Interviewer: A phenylalanine on a strand of the target, an HTH asnC-type domain-containing protein, lies amid the site covered by a 64-residue minibinder with two helices.

The target sequence is: MPYLTCVMTTEADLALISLLRENARASTADLARRLGVSRTTVQSRIEKLEKRGVIEGYTVRIAPEFERDLVRAHVLVTALPKLAPKVETALRSMMAVRTLHSVSGHFDMIVVVEAPSIQELDAVLDRIGALEGVERTMFSIILSTRIDR

The starting binder is: MTMLEFYEMYYASAQEQLRRLNAMLARPEELSGGGIRAIERVVAELNELAEQLERKMAAERAKQ

Co-folded model of the target and the binder:
């Protein structure tokens, strides 16, 4: 019974999601016009996507000149395979960790860290290096984010 | 891997970044004014971090 209500993401749903990714504040009238459907259909589709968790939420992007002066760093991490899940759990608990990617290649993880000062970044790097299972790390300070789509 | 080894890796990374950024500053005509200020800020931050790493490495070496 639970899977009788499982709905695959349709091409129509993907088109709607694409338009919302361009402008989450697009009106239902504009979305309906672009999709060739009624406003009621747009509203129903959005509601279903939200209830099913396909749309997890919405956020804002703040212009760089209005953000605090944060120190950002890109940290590459190699971890012992048996301990990689434990390392990920620890990184997830660190508020300074803004992004965590599991990757292929010479490193296992790419971590983006934000800290209010270089002293705080130093402390974050210490914590990462001290995590059980972490074998190698390398970091680079981010000069600027040139593209962020 | 030991904390000394992590500090040595972090220090090497900081020094390579400093080398590259200072090379960029040597050709300022290729940079915008905003780009120069960002690089100078990060150079200052990396120098401060490198000093802390030097102290940490010295402290770890004294334990061995």
């Amino acid at each position: 019974m639970p899977y009788l209500t499982c709905v695959m993401t349709t091409e129509a749903d993907l088109a709607l999601i694409s338009l919302l990714r361009e402008n989450a504040r697009a009106s239902t009238a504009d979305l309906a016009r672009r999709l060739g459907v009624s406003r009621t259909t747009v509203q129903s589709r959005i509601e279903k996507l939200e209830k099913r968790g396909v749309i997890e939420g919405y956020t804002v992007r703040i212009a760089p000149e209005f953000e605090r002066d944060l120190v950002r760093a890109h940290v590459l991490v190699t971890a012992l395979p048996k301990l990689a899940p434990k390392v990920e759990t620890a990184l997830r608990s660190m508020m300074a960790v803004r992004t965590l990617h599991s990757v292929s290649g010479h490193f296992d993880m790419i971590v983006v860290v934000e800290a209010p000062s270089i002293q705080e970044l130093d402390a974050v790097l210490d914590r990462i290096g001290a995590l059980e299972g972490v074998e190698r790390t390398m970091f680079s300070i981010i000069l600027s984010t040139r593209i962020d789509r | 891997m030991t904390m000394l080894e992590f500090y040595e890796m972090y220090y090497a990374s900081a020094q390579e970044q400093l080398r590259r950024l200072n090379a960029m500053l040597a050709r300022p005509e290729e940079l915008s004014g905003g780009g120069i200020r960002a690089i100078e800020r990060v150079v200052a931050e990396l120098n401060e971090l490198a000093e802390q790493l030097e102290r940490k490495m010295a402290a770890e070496r004294a334990k061995q």

How is a mutation judged?

Designer: Every effect comes from comparing modelled interfaces, so structures and outcomes alike are computed rather than measured. Each variant is made from, and compared with, the best design so far, called the reference.

Interviewer: What does E45N do, in the binder's second helix?

Designer: It is predicted to be strongly deleterious. Glu45 rests against the target's Ile118, whereas with Asn45 the binder has no reliable placement. Asparagine may be too small to cover that isoleucine. The starting design remains the reference.

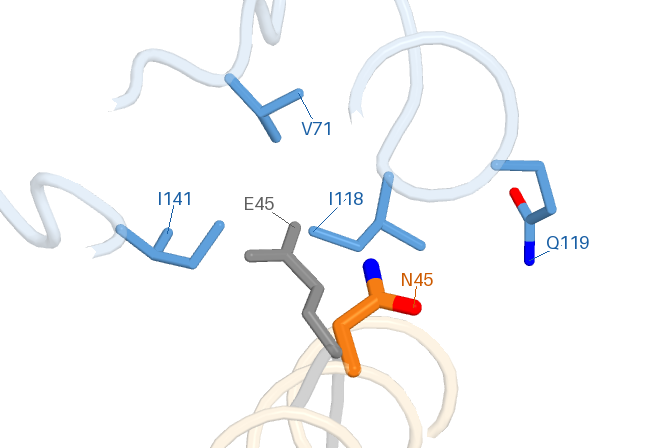
E45N is shown near target Val71, Ile118, Gln119 and Ile141, with the old side chain gray, the new one orange and target residues blue. Each close-up shows one of several predicted models, with close polar atoms joined by dashes; the text follows the consensus of the predictions, so the two can differ.

Interviewer: And F6W, in the first helix?

Designer: The prediction is deleterious. Phe6 lies across the target's Gly129 and the stretch from Val134 to Thr137. With tryptophan the modelled complex becomes uncertain, perhaps because a larger rigid ring system fits poorly so close to the target's backbone.

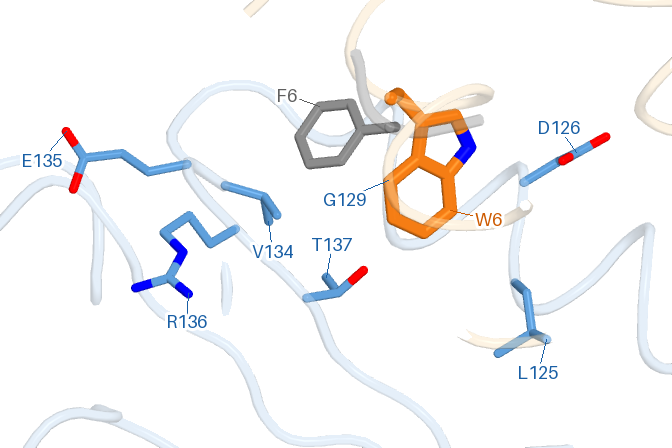
F6W appears with target Gly129 and Val134 through Thr137.

Interviewer: How does M9E fare, a turn further along?

Designer: It comes out neutral. Met9 leans on the target's Arg136, and Glu9 forms a salt bridge with that same arginine. The charge pair may only repay the lost packing and the cost of taking the charges partly out of water. Methionine stays.

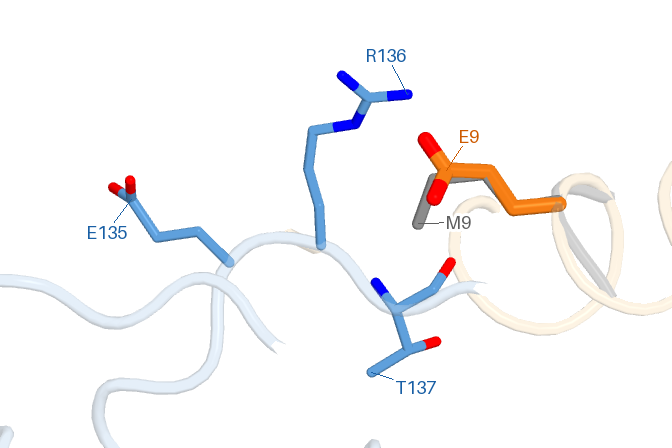
M9E is drawn beside target Glu135, Arg136 and Thr137.

Interviewer: What about L21N, also in the first helix?

Designer: A strongly deleterious effect is predicted. Leu21 makes a hydrophobic contact with Leu143, in a target loop, and the asparagine variant cannot be positioned with confidence. A small polar amide is probably a poor match for a surface that another leucine fits well.

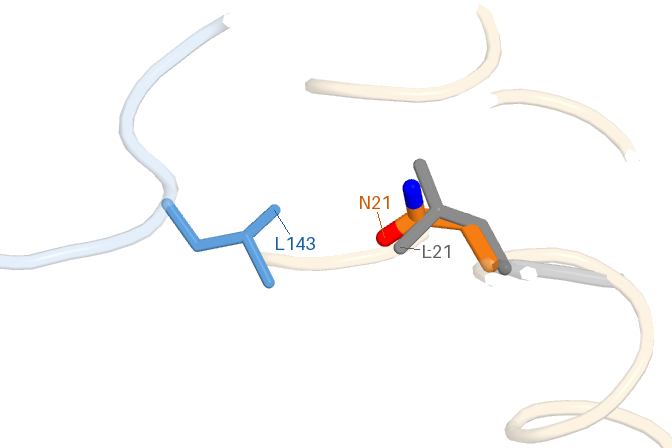
The L21N variant is laid onto the reference's pose, next to target Leu143.

Interviewer: R41E reverses a charge on the second helix. What follows?

Designer: It too is predicted to be strongly deleterious. Arg41 only grazes the target's Leu143, yet the glutamate variant has no dependable binding mode. The contacts don't explain a loss this large.

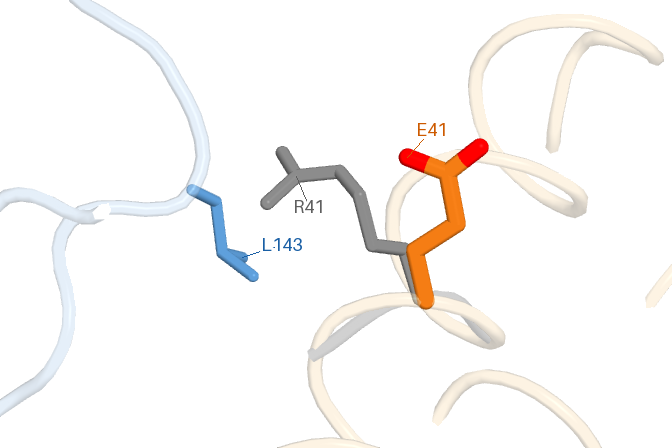
The R41E variant is superimposed on the reference's pose, with target Leu143 drawn.

Interviewer: What happens with Y10R, in the first helix?

Designer: This mutation is predicted to be beneficial. Tyr10 sits against the target's Leu125, Thr137 and Phe139, hydrogen bonding to Thr137 and the backbone of Leu125. Arg10 gives up those bonds but forms salt bridges with the target's Asp122 and Asp126, while still touching Leu125 and Phe139. Elsewhere, the binder's Gln52 gains a hydrogen bond to Asp122, and its Met1 loses contact with target Glu135.

Arginine plausibly suits this mixed surface because its hydrocarbon stem can cover nonpolar residues while its charged tip reaches the acids. The Y10R variant becomes the reference.

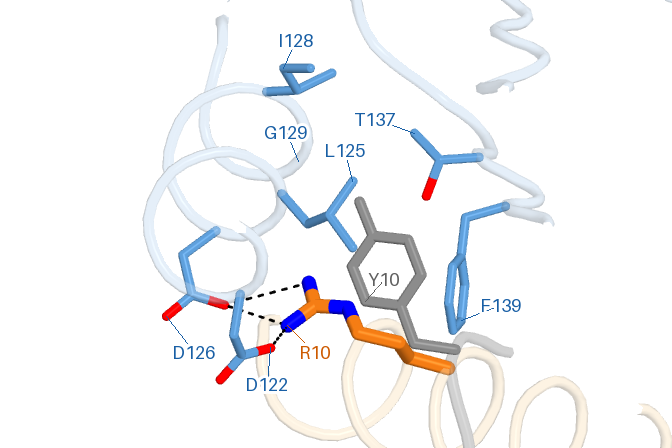
Y10R is shown among target Asp122, Leu125, Asp126, Thr137 and Phe139.

Interviewer: On that background, what does L49F do in the second helix?

Designer: The modelled effect is strongly deleterious. Leu49 nestles among the target's Ile118, Asp122 and Phe139, and with phenylalanine no trustworthy arrangement emerges. Both side chains are hydrophobic, so the likely trouble is shape: a broad, flat ring may not fit a space that takes a branched leucine.

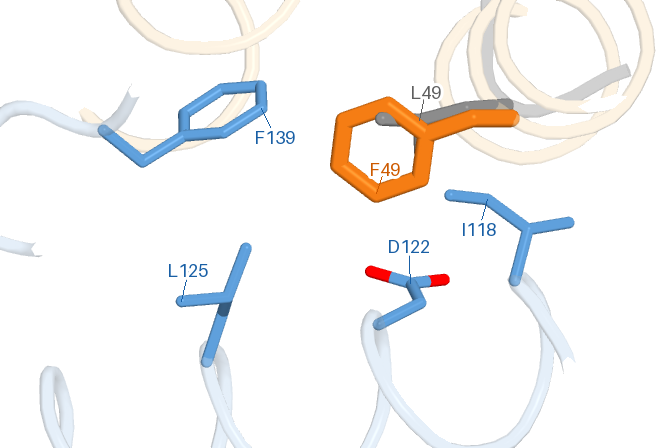
L49F appears with target Ile118, Asp122, Leu125 and Phe139.

Interviewer: And Y7L, near the start of the first helix?

Designer: That is predicted to be deleterious. Tyrosine and leucine alike only brush the target's Asp126, so the contacts offer no clear reason. Tyr7 is kept.

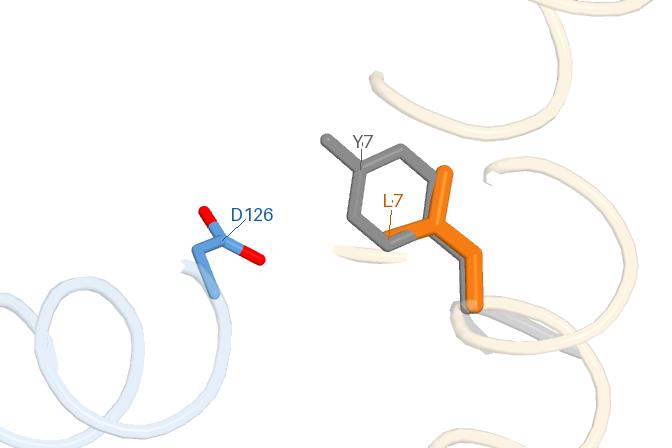
Y7L is drawn beside target Asp126.

Interviewer: Returning to binder position 21, how does L21Y do?

Designer: Strongly deleterious is the prediction. Leu21's contact with target Leu143 gives way to a complex too uncertain to interpret. Taken with the asparagine variant, this suggests a need for a nonpolar side chain of moderate size, which neither a small amide nor a bulky phenol supplies.

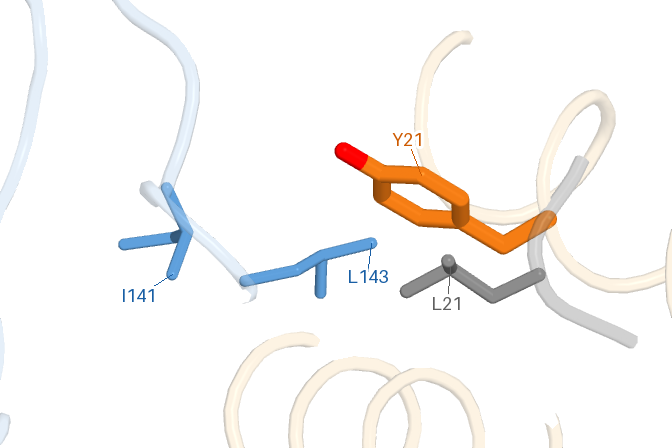
L21Y is shown with target Ile141 and Leu143.

Interviewer: Q17N shortens a side chain in the first helix by one methylene. What is the effect?

Designer: It is predicted to be strongly deleterious. Gln17 hydrogen bonds to the target's backbone at Phe139 and Ile141 and lies against Ser140. Asn17 keeps the bonds but loses the Ser140 contact.

Other contacts shift too. The binder's Val42 leaves target Leu143, its Leu49 leaves Phe139, and its Glu48 loses a hydrogen bond to Gln119, while binder Met24 and Leu46 newly touch target Leu143 and Ile118, respectively. The shorter amide may reach the strand only by pulling the binder out of its better fit.

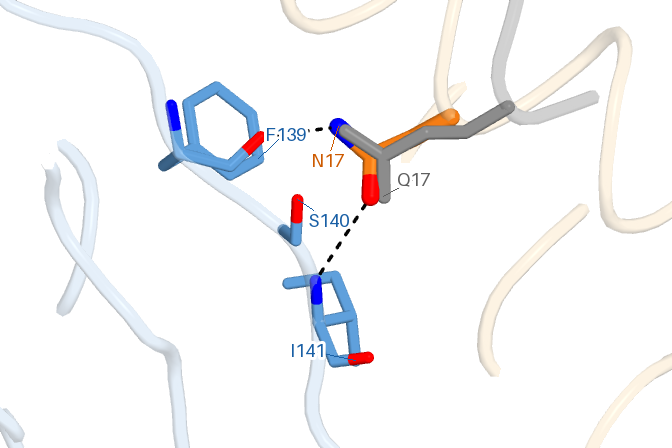
Q17N appears alongside target Phe139, Ser140 and Ile141.

Interviewer: What does F6R do?

Designer: The computed effect is beneficial. In the current reference, Phe6 touches the target's Gly129 and Thr137. Arg6 lets go of Thr137, stays against Gly129 and adds a hydrogen bond to its backbone. Glycine has no side chain to shield that backbone, and a slender, flexible donor can probably reach it in a way that tryptophan's rigid rings cannot. F6R joins Y10R in the reference.

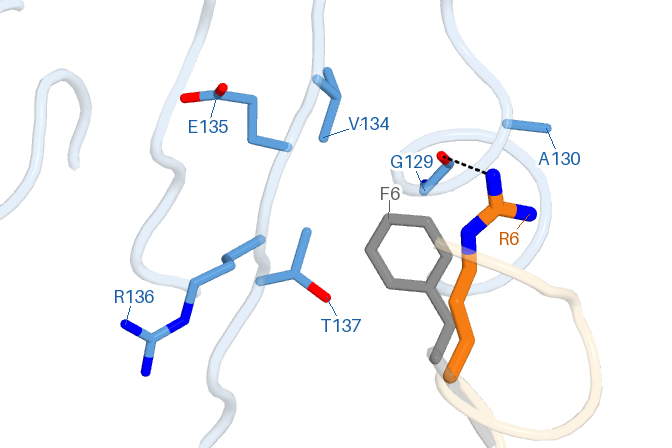
F6R is drawn with target Gly129, Ala130 and Val134 through Thr137.

Interviewer: And E45H, back in the second helix?

Designer: It is predicted to be neutral. His45 retains glutamate's contact with the target's Ile118 and also reaches Val71, with no net gain. Since histidine is tolerated and asparagine is not, having enough side chain to cover Ile118 seems to matter more than a negative charge. Glu45 stays.

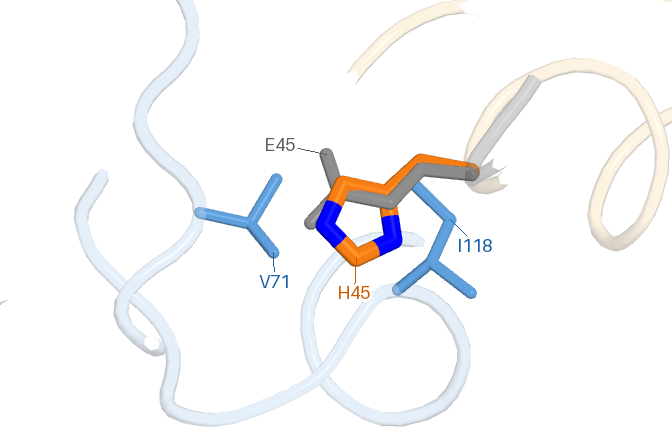
E45H is shown next to target Val71 and Ile118.

Interviewer: K56R exchanges one positive residue for another, late in the second helix. How does it compare?

Designer: It comes out deleterious in the prediction. Lys56 forms salt bridges with the target's Asp122 and Asp126, and so does Arg56, which leaves the difference unexplained by contacts. Crowding with the binder's Arg10, which uses the same aspartates, is one possibility.

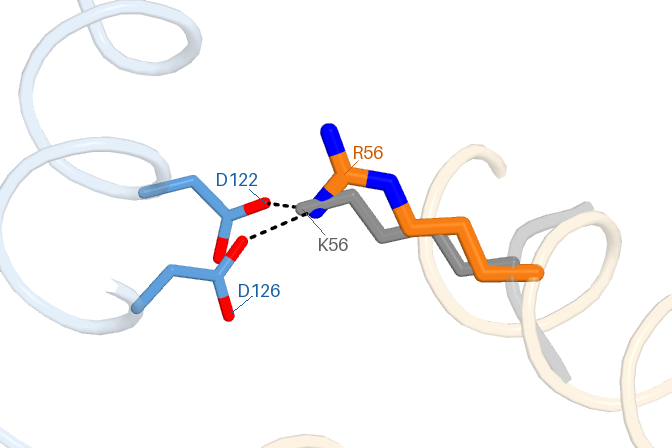
K56R appears with target Asp122 and Asp126.

Interviewer: What about R6I?

Designer: The mutation is predicted to be strongly deleterious. Ile6 loses arginine's hydrogen bond to the backbone of target Gly129 and scarcely reaches that residue. The binder's Glu45 picks up a contact with target Val71, which does not compensate. Isoleucine has no side-chain donor and is probably too short here, so Arg6 is retained.

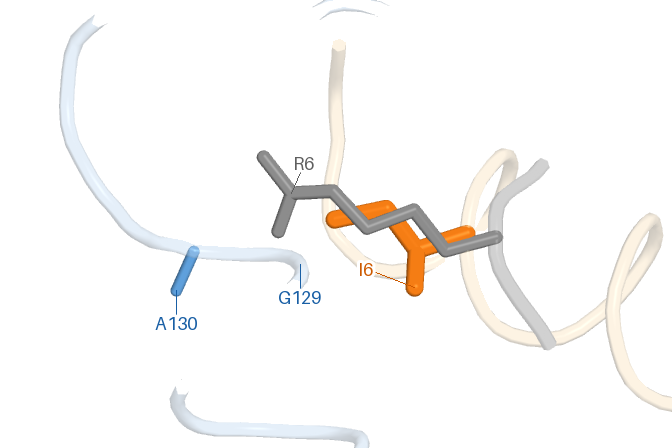
R6I is drawn near target Gly129 and Ala130.

Interviewer: How does Q17W turn out?

Designer: A strongly deleterious result is computed. Where Gln17 bonds to the target's backbone at Phe139 and Ile141, the tryptophan variant finds no convincing placement. Glutamine's amide can both donate and accept hydrogen bonds, whereas an indole is a bulky donor. With asparagine also disfavored, the position appears to need both the amide and the reach of glutamine.

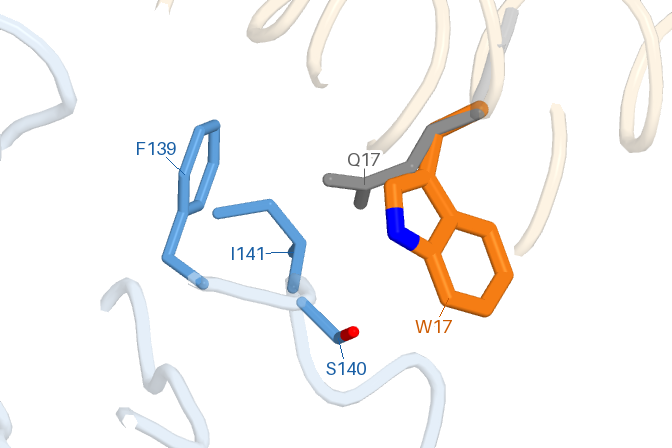
The Q17W variant is overlaid on the reference's pose, beside target Phe139, Ser140 and Ile141.

Interviewer: And A14L, in the middle of the first helix?

Designer: This is predicted to be strongly deleterious. Ala14 is only lightly in touch with the target's Phe139, and Leu14, though larger, makes no consistent target contact. The binder's Arg10 gains packing against Asp126, but its Arg6 loses packing against Gly129, its Leu46 comes off Phe139, and its Gln52 loses the bond to Asp122. The added bulk may disturb how the two helices sit on the target.

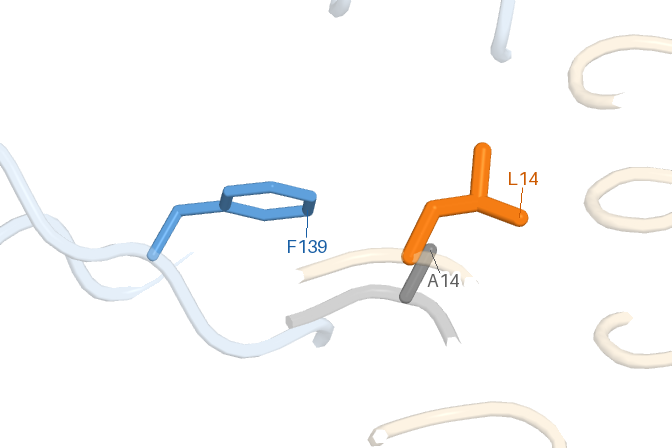
A14L is shown with target Phe139.

Interviewer: What does L46A do, in the second helix?

Designer: Its predicted effect is strongly deleterious. Leu46 covers the target's Phe139 and Ile141, and with alanine the binder's position is no longer well defined. Trimming the side chain to a methyl probably leaves a gap in the hydrophobic center of the interface.

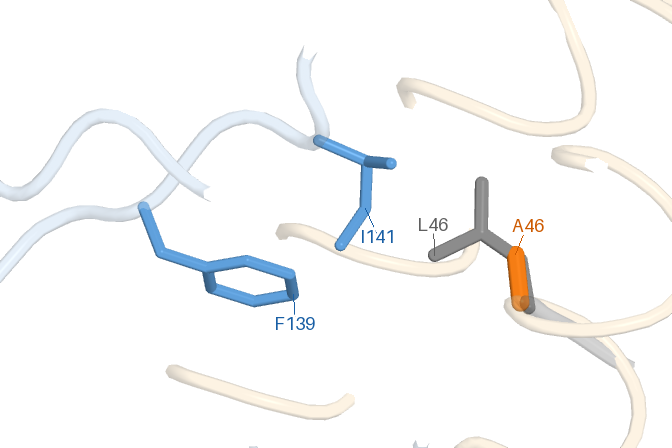
The L46A variant is laid onto the reference's pose, with target Phe139 and Ile141.

Interviewer: And S13Q, in the first helix?

Designer: It is predicted to be beneficial. Ser13 touches the target's Phe139 and hydrogen bonds to its backbone. Gln13 preserves those interactions, adds a bond to the backbone of Thr137 and lies against Met138. The longer amide seems able to span more of the strand, pairing with its backbone much as the binder's Gln17 does a turn away. S13Q is carried into the reference.

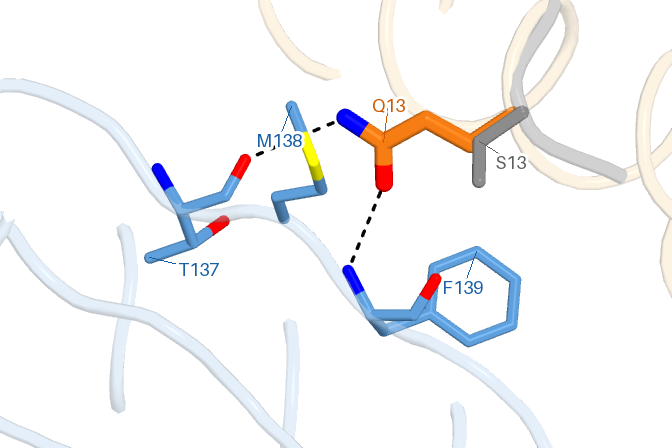
S13Q appears alongside target Thr137, Met138 and Phe139.

Interviewer: Which design is best overall?

Designer: The one carrying F6R, Y10R and S13Q. Together they are predicted to be strongly beneficial relative to the start, and the interface is modelled with confidence.

Its sequence is: MTMLERYEMRYAQAQEQLRRLNAMLARPEELSGGGIRAIERVVAELNELAEQLERKMAAERAKQ

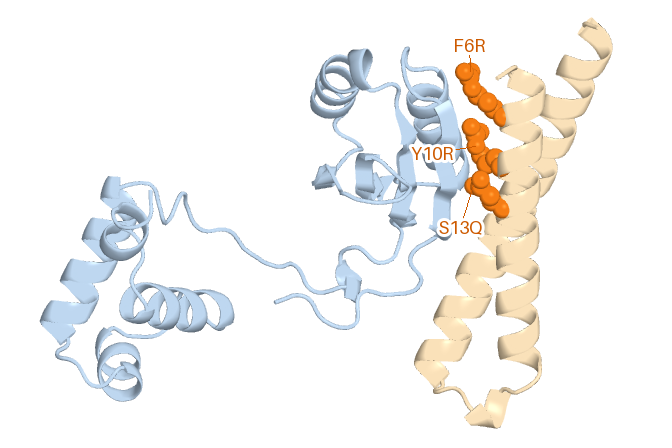
The whole final complex is shown with the target pale blue, the binder pale orange and the side chains changed by F6R, Y10R and S13Q as orange spheres.

Interviewer: So what does this target want from a binder?

Designer: Along the target strand from Thr137 to Ile141, the predictions favor side chains that hydrogen bond to the backbone, namely glutamines at binder positions 13 and 17. Facing the target helix, they favor long positive residues: Arg6 at the backbone of Gly129, and Arg10 and Lys56 at Asp122 and Asp126.

For the nonpolar surface they favor leucines, with binder Leu46 and Leu49 around target Phe139, and binder Leu21 against target Leu143. Binder position 45 appears to need enough size to cover Ile118, which glutamate and histidine both provide.

The predictions argue against larger aromatic rings at binder positions 6, 17, 21 and 49, shorter side chains at 6, 17 and 46, asparagine at 21 or 45, and added bulk at 14. They also favor keeping the binder's Tyr7 and Arg41, although both hardly meet the target, and they counsel care with conservative mutations such as Q17N and K56R, which keep their own polar contacts yet are modelled as deleterious.